# Reading the interface of a minibinder for an Hpt domain protein

The target is an Hpt domain-containing protein from Butyrivibrio.

Target sequence: MNEEFKNDLINWGVNWEEVKERLVGNEDLVEKFMLKFLKDPSMEQLQSGLESSNAEEAFQGAHALKGVASNLAMEGNGFLADVKEITEILRPGTMDGAMEVYDRIRPKYDELISILKKYAE

Starting minibinder sequence: SEVEEVVRGLSEEEKEERRRRFRRELEYLERRIEEEGGESEGAALQRLGTEAAIAILDEPEKAEKLREALKEKFPDLQDRVDFFYAVLKDFFQ

The two are predicted to dock like this:
């Protein structure tokens, strides 16, 4: 495991002890699963649903993002909490209040992606 | 299942190496329980999942039955069980 990568993820707000435990103490697997998140389509689906005013598509994206972020302990100083919040806003098929939450999610997500891209190459 | 197939492809030396790694992890989890004075539901899933992994190394045909038993025991954490099995697939390779 690259130590700079680990430190950047911890500083962003990955709960390191949780994700390491979930990957059976194997930090090389933590690195592998974190980098796989670059290919996860959930945020693109959430964004596309919101841009097209399609609450069902946005919900599917938010719900999937919640799942993968939960499993990887991507707490992110409120990132995961905001993803959970937008999932519940979208669940009944309305978009009321969703954009305010999305606006909190987006910069935290972009920072995480920037970290992942730095170490993917 | 994918986990069963991966385990069946391991040599006996590879299986023994994985057993040692899982046993070390189980000892770590048990020490945490004593230090913290208890065990969260997520920690219990991780501990029992690690025990299941050791059992699968010995009897790979039980992989799916153990997966379903974990889901039954932790009904609010079913996708965490599925995530653990994805980890096992890669861990065993």

Every structure and every effect on binding here comes from a computer prediction of the interface, and none is measured.

## The contacts around target V24, F33 and N71

Q: Binder E25, on helix 2, rests against target V24, while F83, on helix 5, sits among target L23, F33, N71 and L72. What does E25->D/F83->D do?

A: The predicted effect is strongly negative, and the mutant cannot be placed reliably on the target. A likely cause is the small, charged aspartate at a largely hydrophobic site, though shortening residue 25 may contribute. The starting design stays.

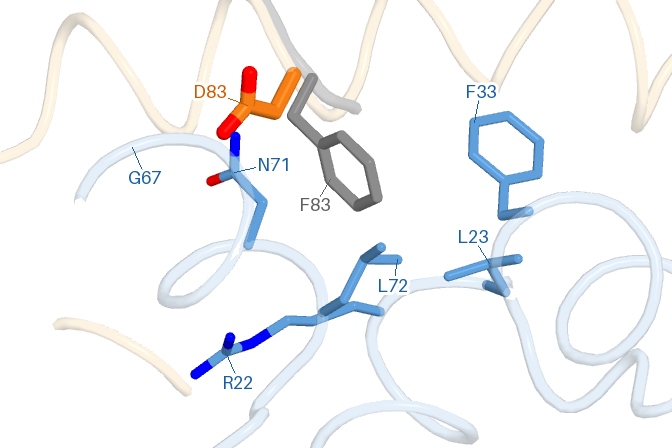
F83->D overlaid on the earlier pose, with the old side chain gray, the new one orange and target L23, F33, N71 and L72 blue. In every panel, a dashed line is a polar contact in that particular model; the description keeps to bonds found in a majority of the models.

Q: Binder A86 grazes target F33, and D90 lies against that ring while forming salt bridges with target K32 and K36. How does A86->L/D90->K fare?

A: It has a negative predicted effect. Both new side chains meet target F33, but binder V87 loses its contact there. K90 also sits near target K36, so repulsion probably replaces the former attraction.

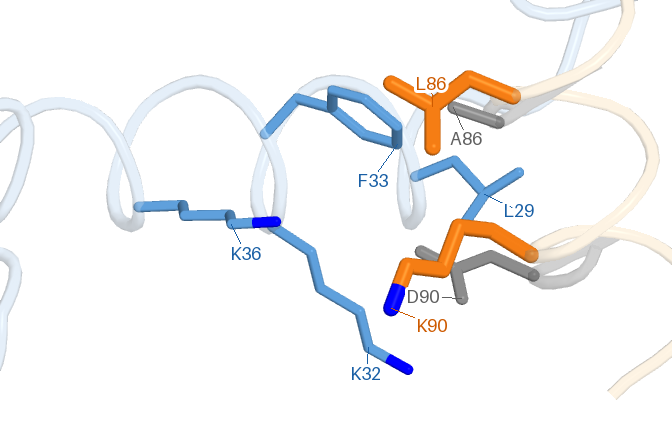
A86->L/D90->K beside target L29, K32, F33 and K36.

Q: What about E25->W/F83->L, which enlarges the binder residue on target V24 and removes the ring among target L23, F33, N71 and L72?

A: The predicted effect is negative. W25 spreads across target E21, V24 and G25, but L83 no longer reaches target L72, and binder F91 leaves target N26. The extra contact on helix 2 may not make up for a less well-filled hydrophobic site.

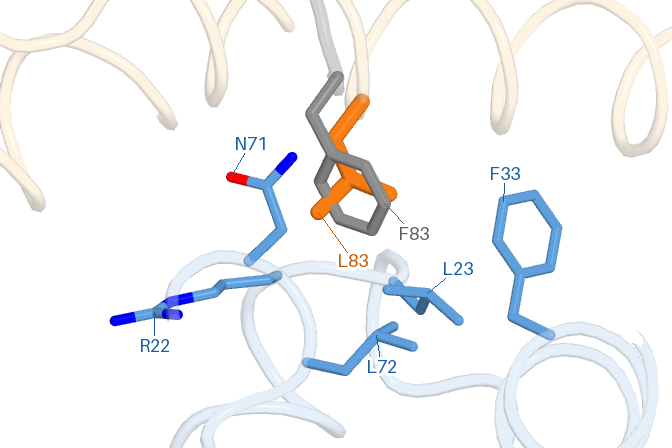
F83->L among target L23, F33, N71 and L72.

Q: Binder R18 has no lasting target contact, whereas R80 hydrogen-bonds to target N71 and lies against target R22 despite their like charges. What follows from R18->E/R80->Q?

A: A large negative effect is predicted, with no dependable binding arrangement. The packing and hydrogen bond of R80 may outweigh its repulsion, or the charge reversal at 18 may do the harm.

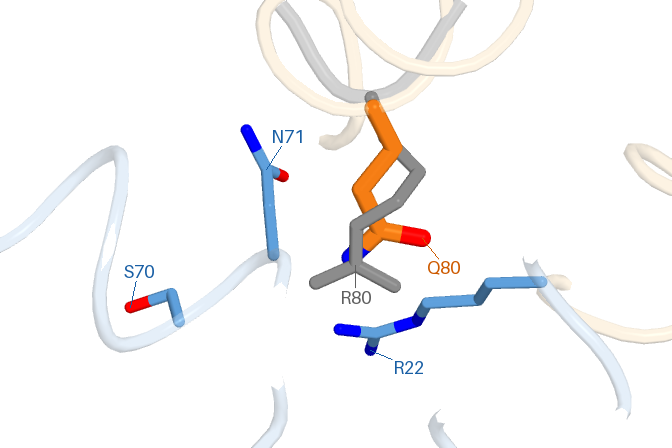
R80->Q near target R22, S70 and N71.

Q: Suppose the binder's ring near target L72 and its aspartate paired with target K32 and K36 both change. What does F83->L/D90->E give?

A: The effect comes out negative in the prediction. L83 touches only target F33 and N71, E90 bridges to target K32 but misses K36, and binder F91 loses target V24. Looser packing around leucine is a plausible cause.

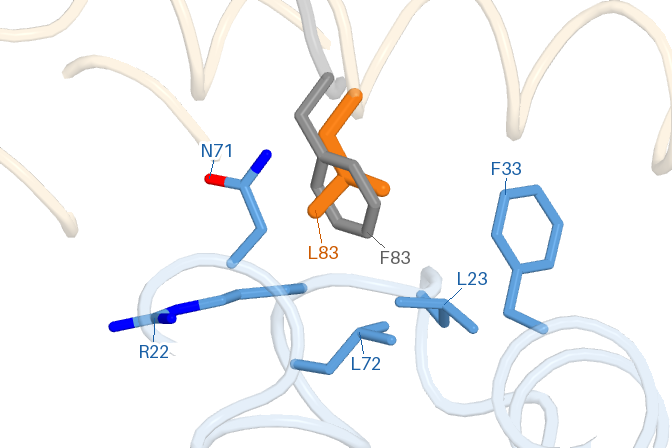
F83->L with target R22, L23, F33, N71 and L72.

## Target E21 and the hydrophobic patch

Q: On binder helix 2, E25 touches target V24 and R32 forms a salt bridge with target E21. What happens with E25->V/R32->N?

A: The predicted effect is sharply negative, leaving the binder's position uncertain. Asparagine is neutral and cannot form the salt bridge, and both new residues favor helices less than those they replace. Either could matter.

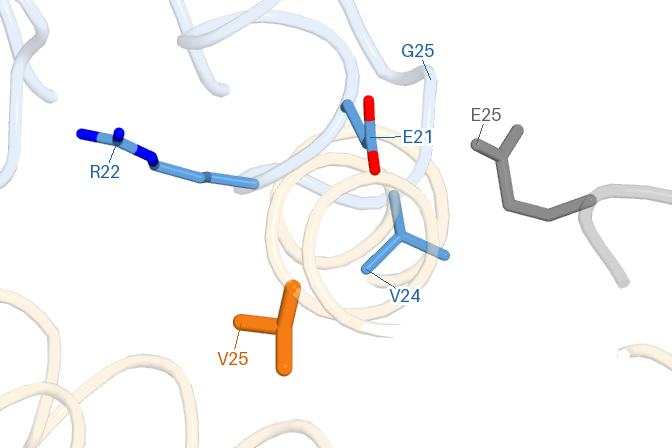
E25->V overlaid on the earlier pose, near target E21, R22, V24 and G25.

Q: Binder F83 occupies the patch around target L23 and F33, and F91 covers target V24, N26 and L29. How does F83->L/F91->I compare with the start?

A: Its predicted effect is strongly negative, and no trustworthy complex emerges. Both substitutions keep the side chains hydrophobic, which suggests that the size or flat shape of the rings also counts.

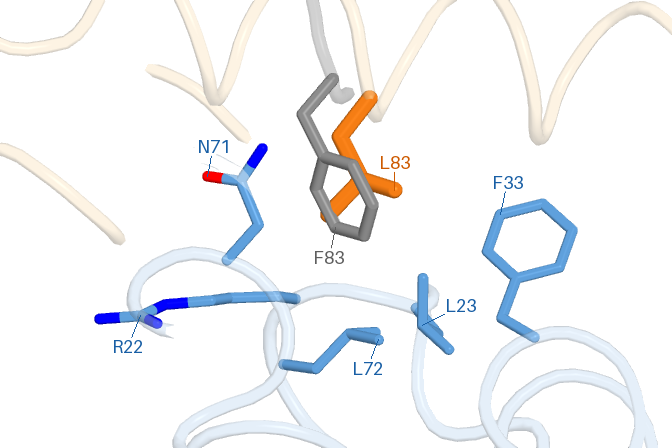
F83->L facing target L23, F33, N71 and L72.

Q: E25->G/F83->I removes the binder side chain on target V24 and puts a branched one where the ring meets target L23 and F33. What is the result?

A: The prediction shows a large negative effect and no settled placement. Glycine may loosen helix 2, while isoleucine may fit the phenylalanine's space poorly.

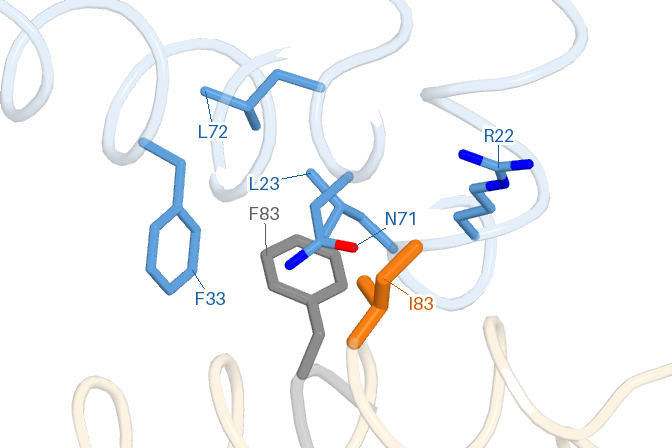
F83->I among target L23, F33, N71 and L72.

Q: Binder L29 leans on target E21, and F83 meets target L23, F33, N71 and L72. What if both become more polar, in L29->N/F83->Y?

A: The predicted effect is heavily negative, and the complex is too uncertain for contacts to be read. The tyrosine hydroxyl might lack room or a partner, and asparagine might give up leucine's packing.

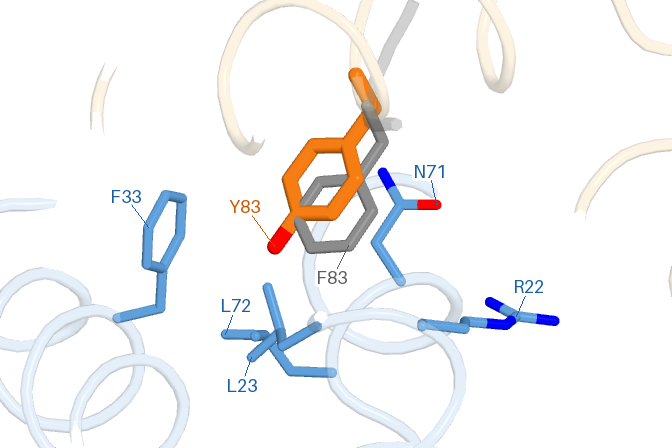
F83->Y beside target L23, F33, N71 and L72.

Q: E27->D/F83->W shortens a binder residue with no regular target contact and enlarges the ring lying against target L23, F33, N71 and L72. How does this mutant do?

A: Here the predicted effect is negative. W83 gains target R22 but loses L72, hinting that the larger ring sits differently. Aspartate at 27 could also weaken its helix.

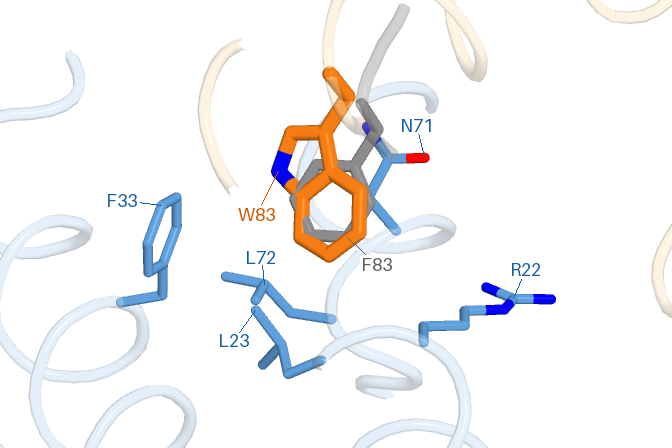
F83->W with target R22, L23, F33, N71 and L72.

Q: Binder L29 touches target E21, and binder F91 touches target V24, N26 and L29. What do the added charges of L29->K/F91->R bring?

A: They bring a strongly negative predicted effect. K29 finds no steady partner, and R91 keeps only target V24. Binder D79 gains a backbone hydrogen bond with target N71, and D90 presses on target K32. However, binder F22 and E25 leave target V24 and R32 loses its salt bridge, so helix 2 seems to lose its hold. The start remains the best design so far.

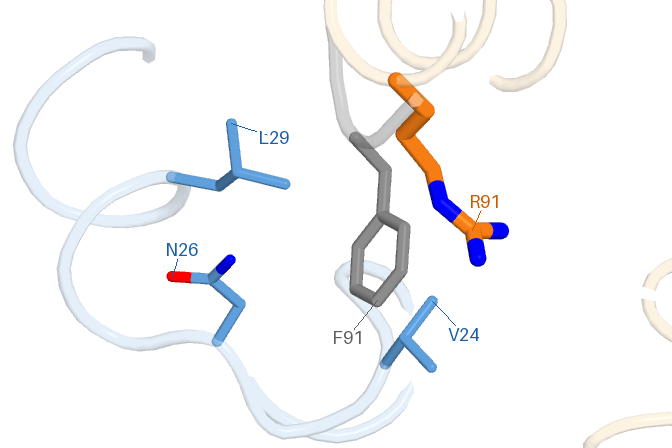
F91->R near target V24, N26 and L29.

## The target's V24 loop and its neighbors

Q: Binder F22 lies against target V24, while Y85 has no consistent target contact. What does F22->Y/Y85->F do?

A: The predicted effect is positive, and this mutant becomes the best design so far. Y22 stays on target V24, and binder R21 now hydrogen-bonds to the backbone of target V24 and G25. These bonds may outweigh what is lost: binder L29's packing and Q46's hydrogen bond at target E21, and F91's contact with target N26. Neither substitution can be credited alone, and both carry forward.

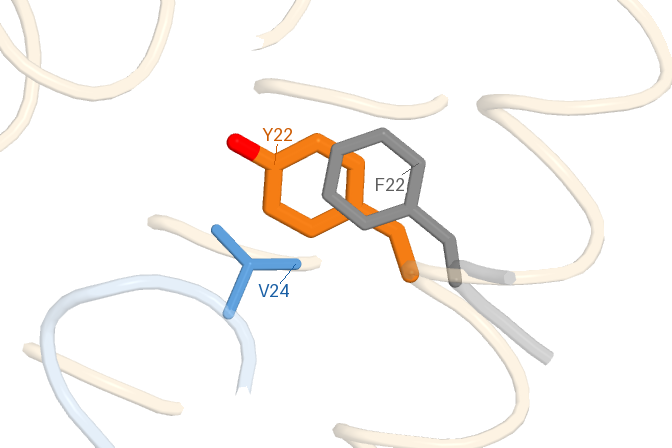
F22->Y next to target V24.

Q: In this new background, binder Q46 on helix 3 only brushes target E21 and R22, and R19 makes no stable contact. What comes of R19->Y/Q46->L?

A: The predicted effect is markedly negative, with no reliable fit to the target. Such light contacts do not explain so large a change, although leucine may be ill suited to the charged neighbors of position 46.

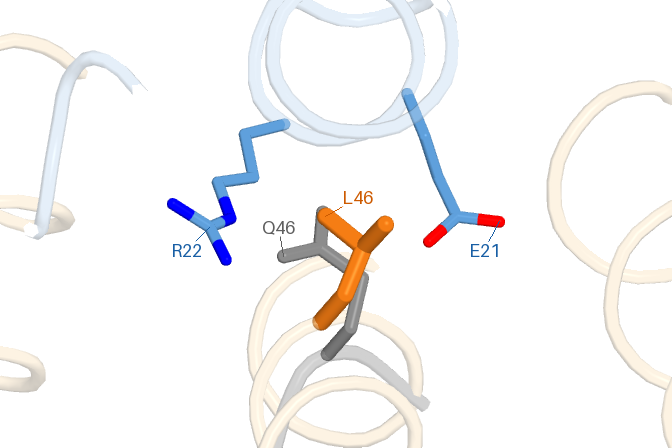
Q46->L overlaid on the earlier pose, beside target E21 and R22.

Q: Binder E25 still rests on target V24, and A52 has no persistent target partner. How does E25->R/A52->S turn out?

A: A strongly negative effect is predicted, and the binding geometry is unresolved. Arginine could be repelled by nearby positive charges, or serine could disturb the binder's own packing around helix 3.

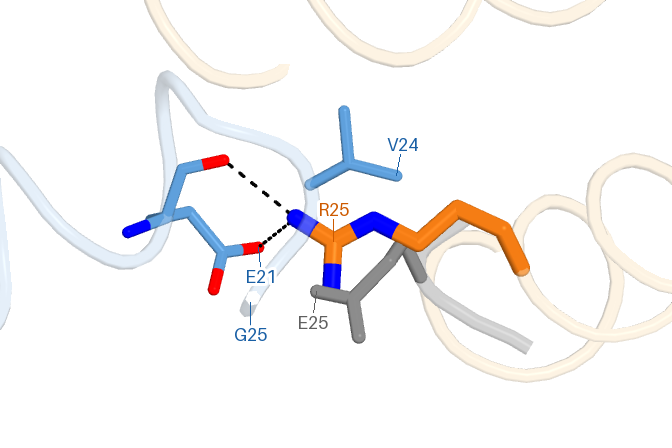
E25->R near target E21, V24 and G25.

## Binder helix 5 against the target's F33 helix

Q: Binder F83 contacts target L23, F33, N71 and L72, and F91 now contacts target V24 and L29. What if one grows and the other shrinks, in F83->W/F91->S?

A: The predicted effect is negative and large. W83 again trades target L72 for R22, S91 only skims target L29, and binder R21 loses its bonds to the loop, although binder L29 regains target E21. The drop exceeds that of the earlier W83 mutant, which points tentatively to the missing ring at 91.

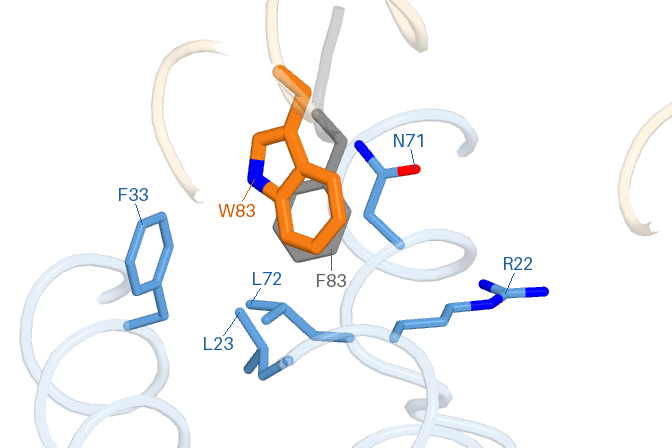
F83->W among target R22, L23, F33, N71 and L72.

Q: Binder V87 nestles against target L23 and F33, and D90 pairs with target K32 and K36. Where does V87->I/D90->Q lead?

A: It leads to a strongly negative predicted effect, without a credible docked structure. Glutamine lacks the charge for salt bridges, and the extra carbon of isoleucine may crowd the hydrophobic patch.

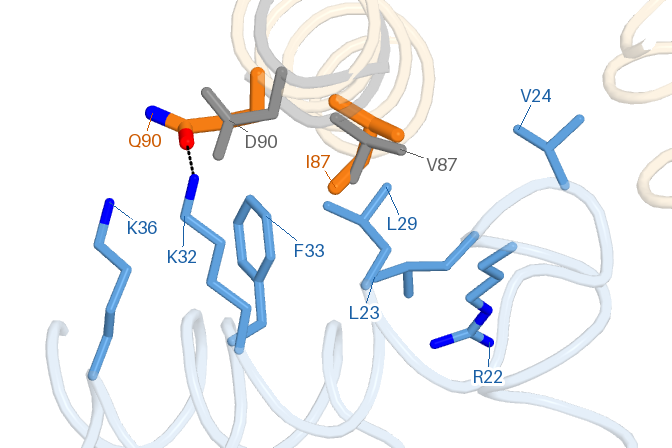
V87->I/D90->Q facing target L23, L29, K32, F33 and K36.

Q: D90->Y/F91->Y replaces the binder's acid at target K32, F33 and K36, and adds a hydroxyl to its ring on target V24 and L29. What is the effect?

A: It is predicted to be negative, so the F22->Y/Y85->F mutant remains the best design so far. Y90 lies along target L29, K32 and F33 without salt bridges, and Y91 makes only glancing contact with target N26 and L29. Binder L29 returns to target E21, but the new packing apparently does not repay these losses.

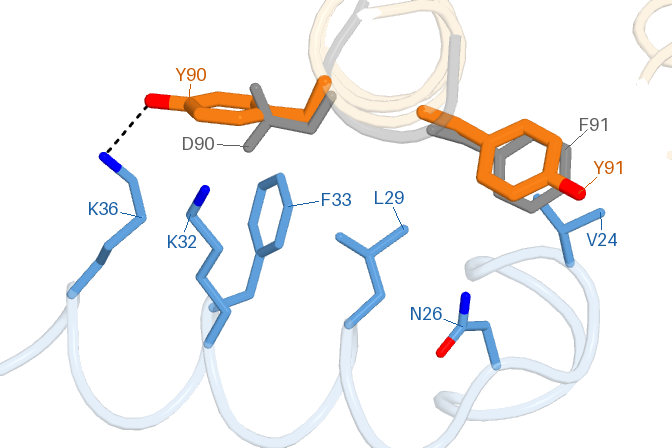
D90->Y/F91->Y with target V24, N26, L29, K32, F33 and K36.

## The charged edges at target E21, K32 and K36

Q: Binder E25 touches target V24, and D90 lies on target F33 while bridging to K32 and K36. What does E25->H/D90->E produce?

A: The predicted effect is positive, and both substitutions join the best design so far. H25 packs against target E21 and V24 and hydrogen-bonds to the E21 backbone, while E90 keeps the aspartate's contacts. Binder Y28 and L29 settle on target E21 and Q46 on target R22, though binder R21 releases the loop. Removing a negative charge near target E21 may help seat helix 2, but histidine's share is not isolated.

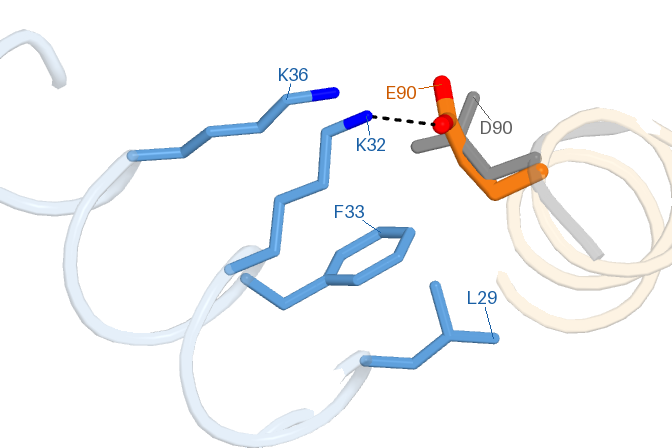
D90->E beside target L29, K32, F33 and K36.

Q: Binder Y22 lies on target V24, and R32 holds the salt bridge to target E21. How does Y22->L/R32->K fare?

A: The predicted effect is strongly positive, and both substitutions are kept. Binder K32 preserves the salt bridge, while L22 scarcely reaches target V24. Binder R80 loses a hydrogen bond to the backbone of target S70, and F91 leaves target V24. These contacts do not account for the gain.

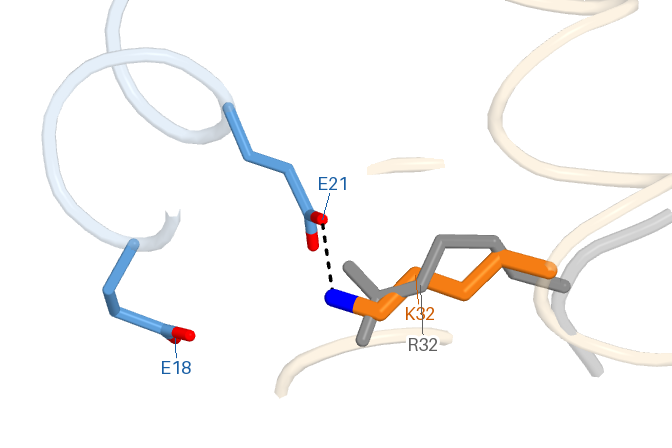
R32->K near target E18 and E21.

## The whole interface

This last mutant is the best overall, with a confidently modelled interface and far better predicted binding than the start. It carries F22->L/E25->H/R32->K/Y85->F/D90->E.

Final sequence: SEVEEVVRGLSEEEKEERRRRLRRHLEYLERKIEEEGGESEGAALQRLGTEAAIAILDEPEKAEKLREALKEKFPDLQDRVDFFFAVLKEFFQ

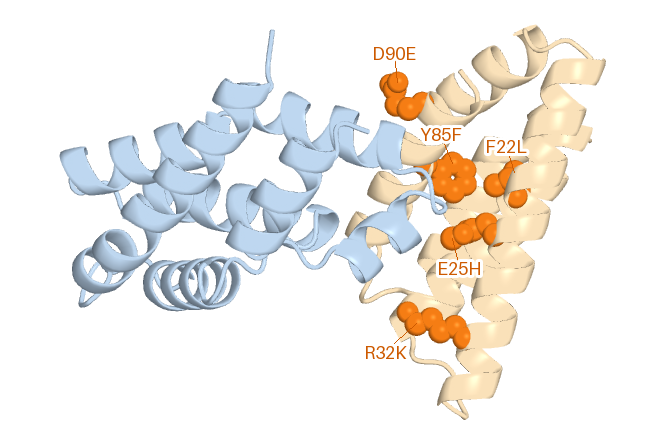
The final complex, with the target pale blue, the binder pale orange and side chains that differ from the start as orange spheres.

Because substitutions come in pairs, the preference at any one position is an inference. On binder helix 5, the predictions favor phenylalanine at 83 against target L23, F33, N71 and L72, supported by binder V87 on the same patch, F84 on target V24 and F91 on target L29. They also favor an acid at 90 for target K32 and K36, and keeping R80 beside target S70 and N71.

On binder helix 2, they favor surrounding target E21, with histidine at 25 for its backbone, Y28 and L29 for packing and a positive side chain at 32 for its charge. Position 22 needs no aromatic ring, and the polar Q46 of helix 3 stays against target R22.

The predictions argue against replacing the binder's phenylalanines at 83 and 91, even with other rings. They also disfavor neutralizing or reversing the charge at 90, removing the charge at 32 and making position 29 polar.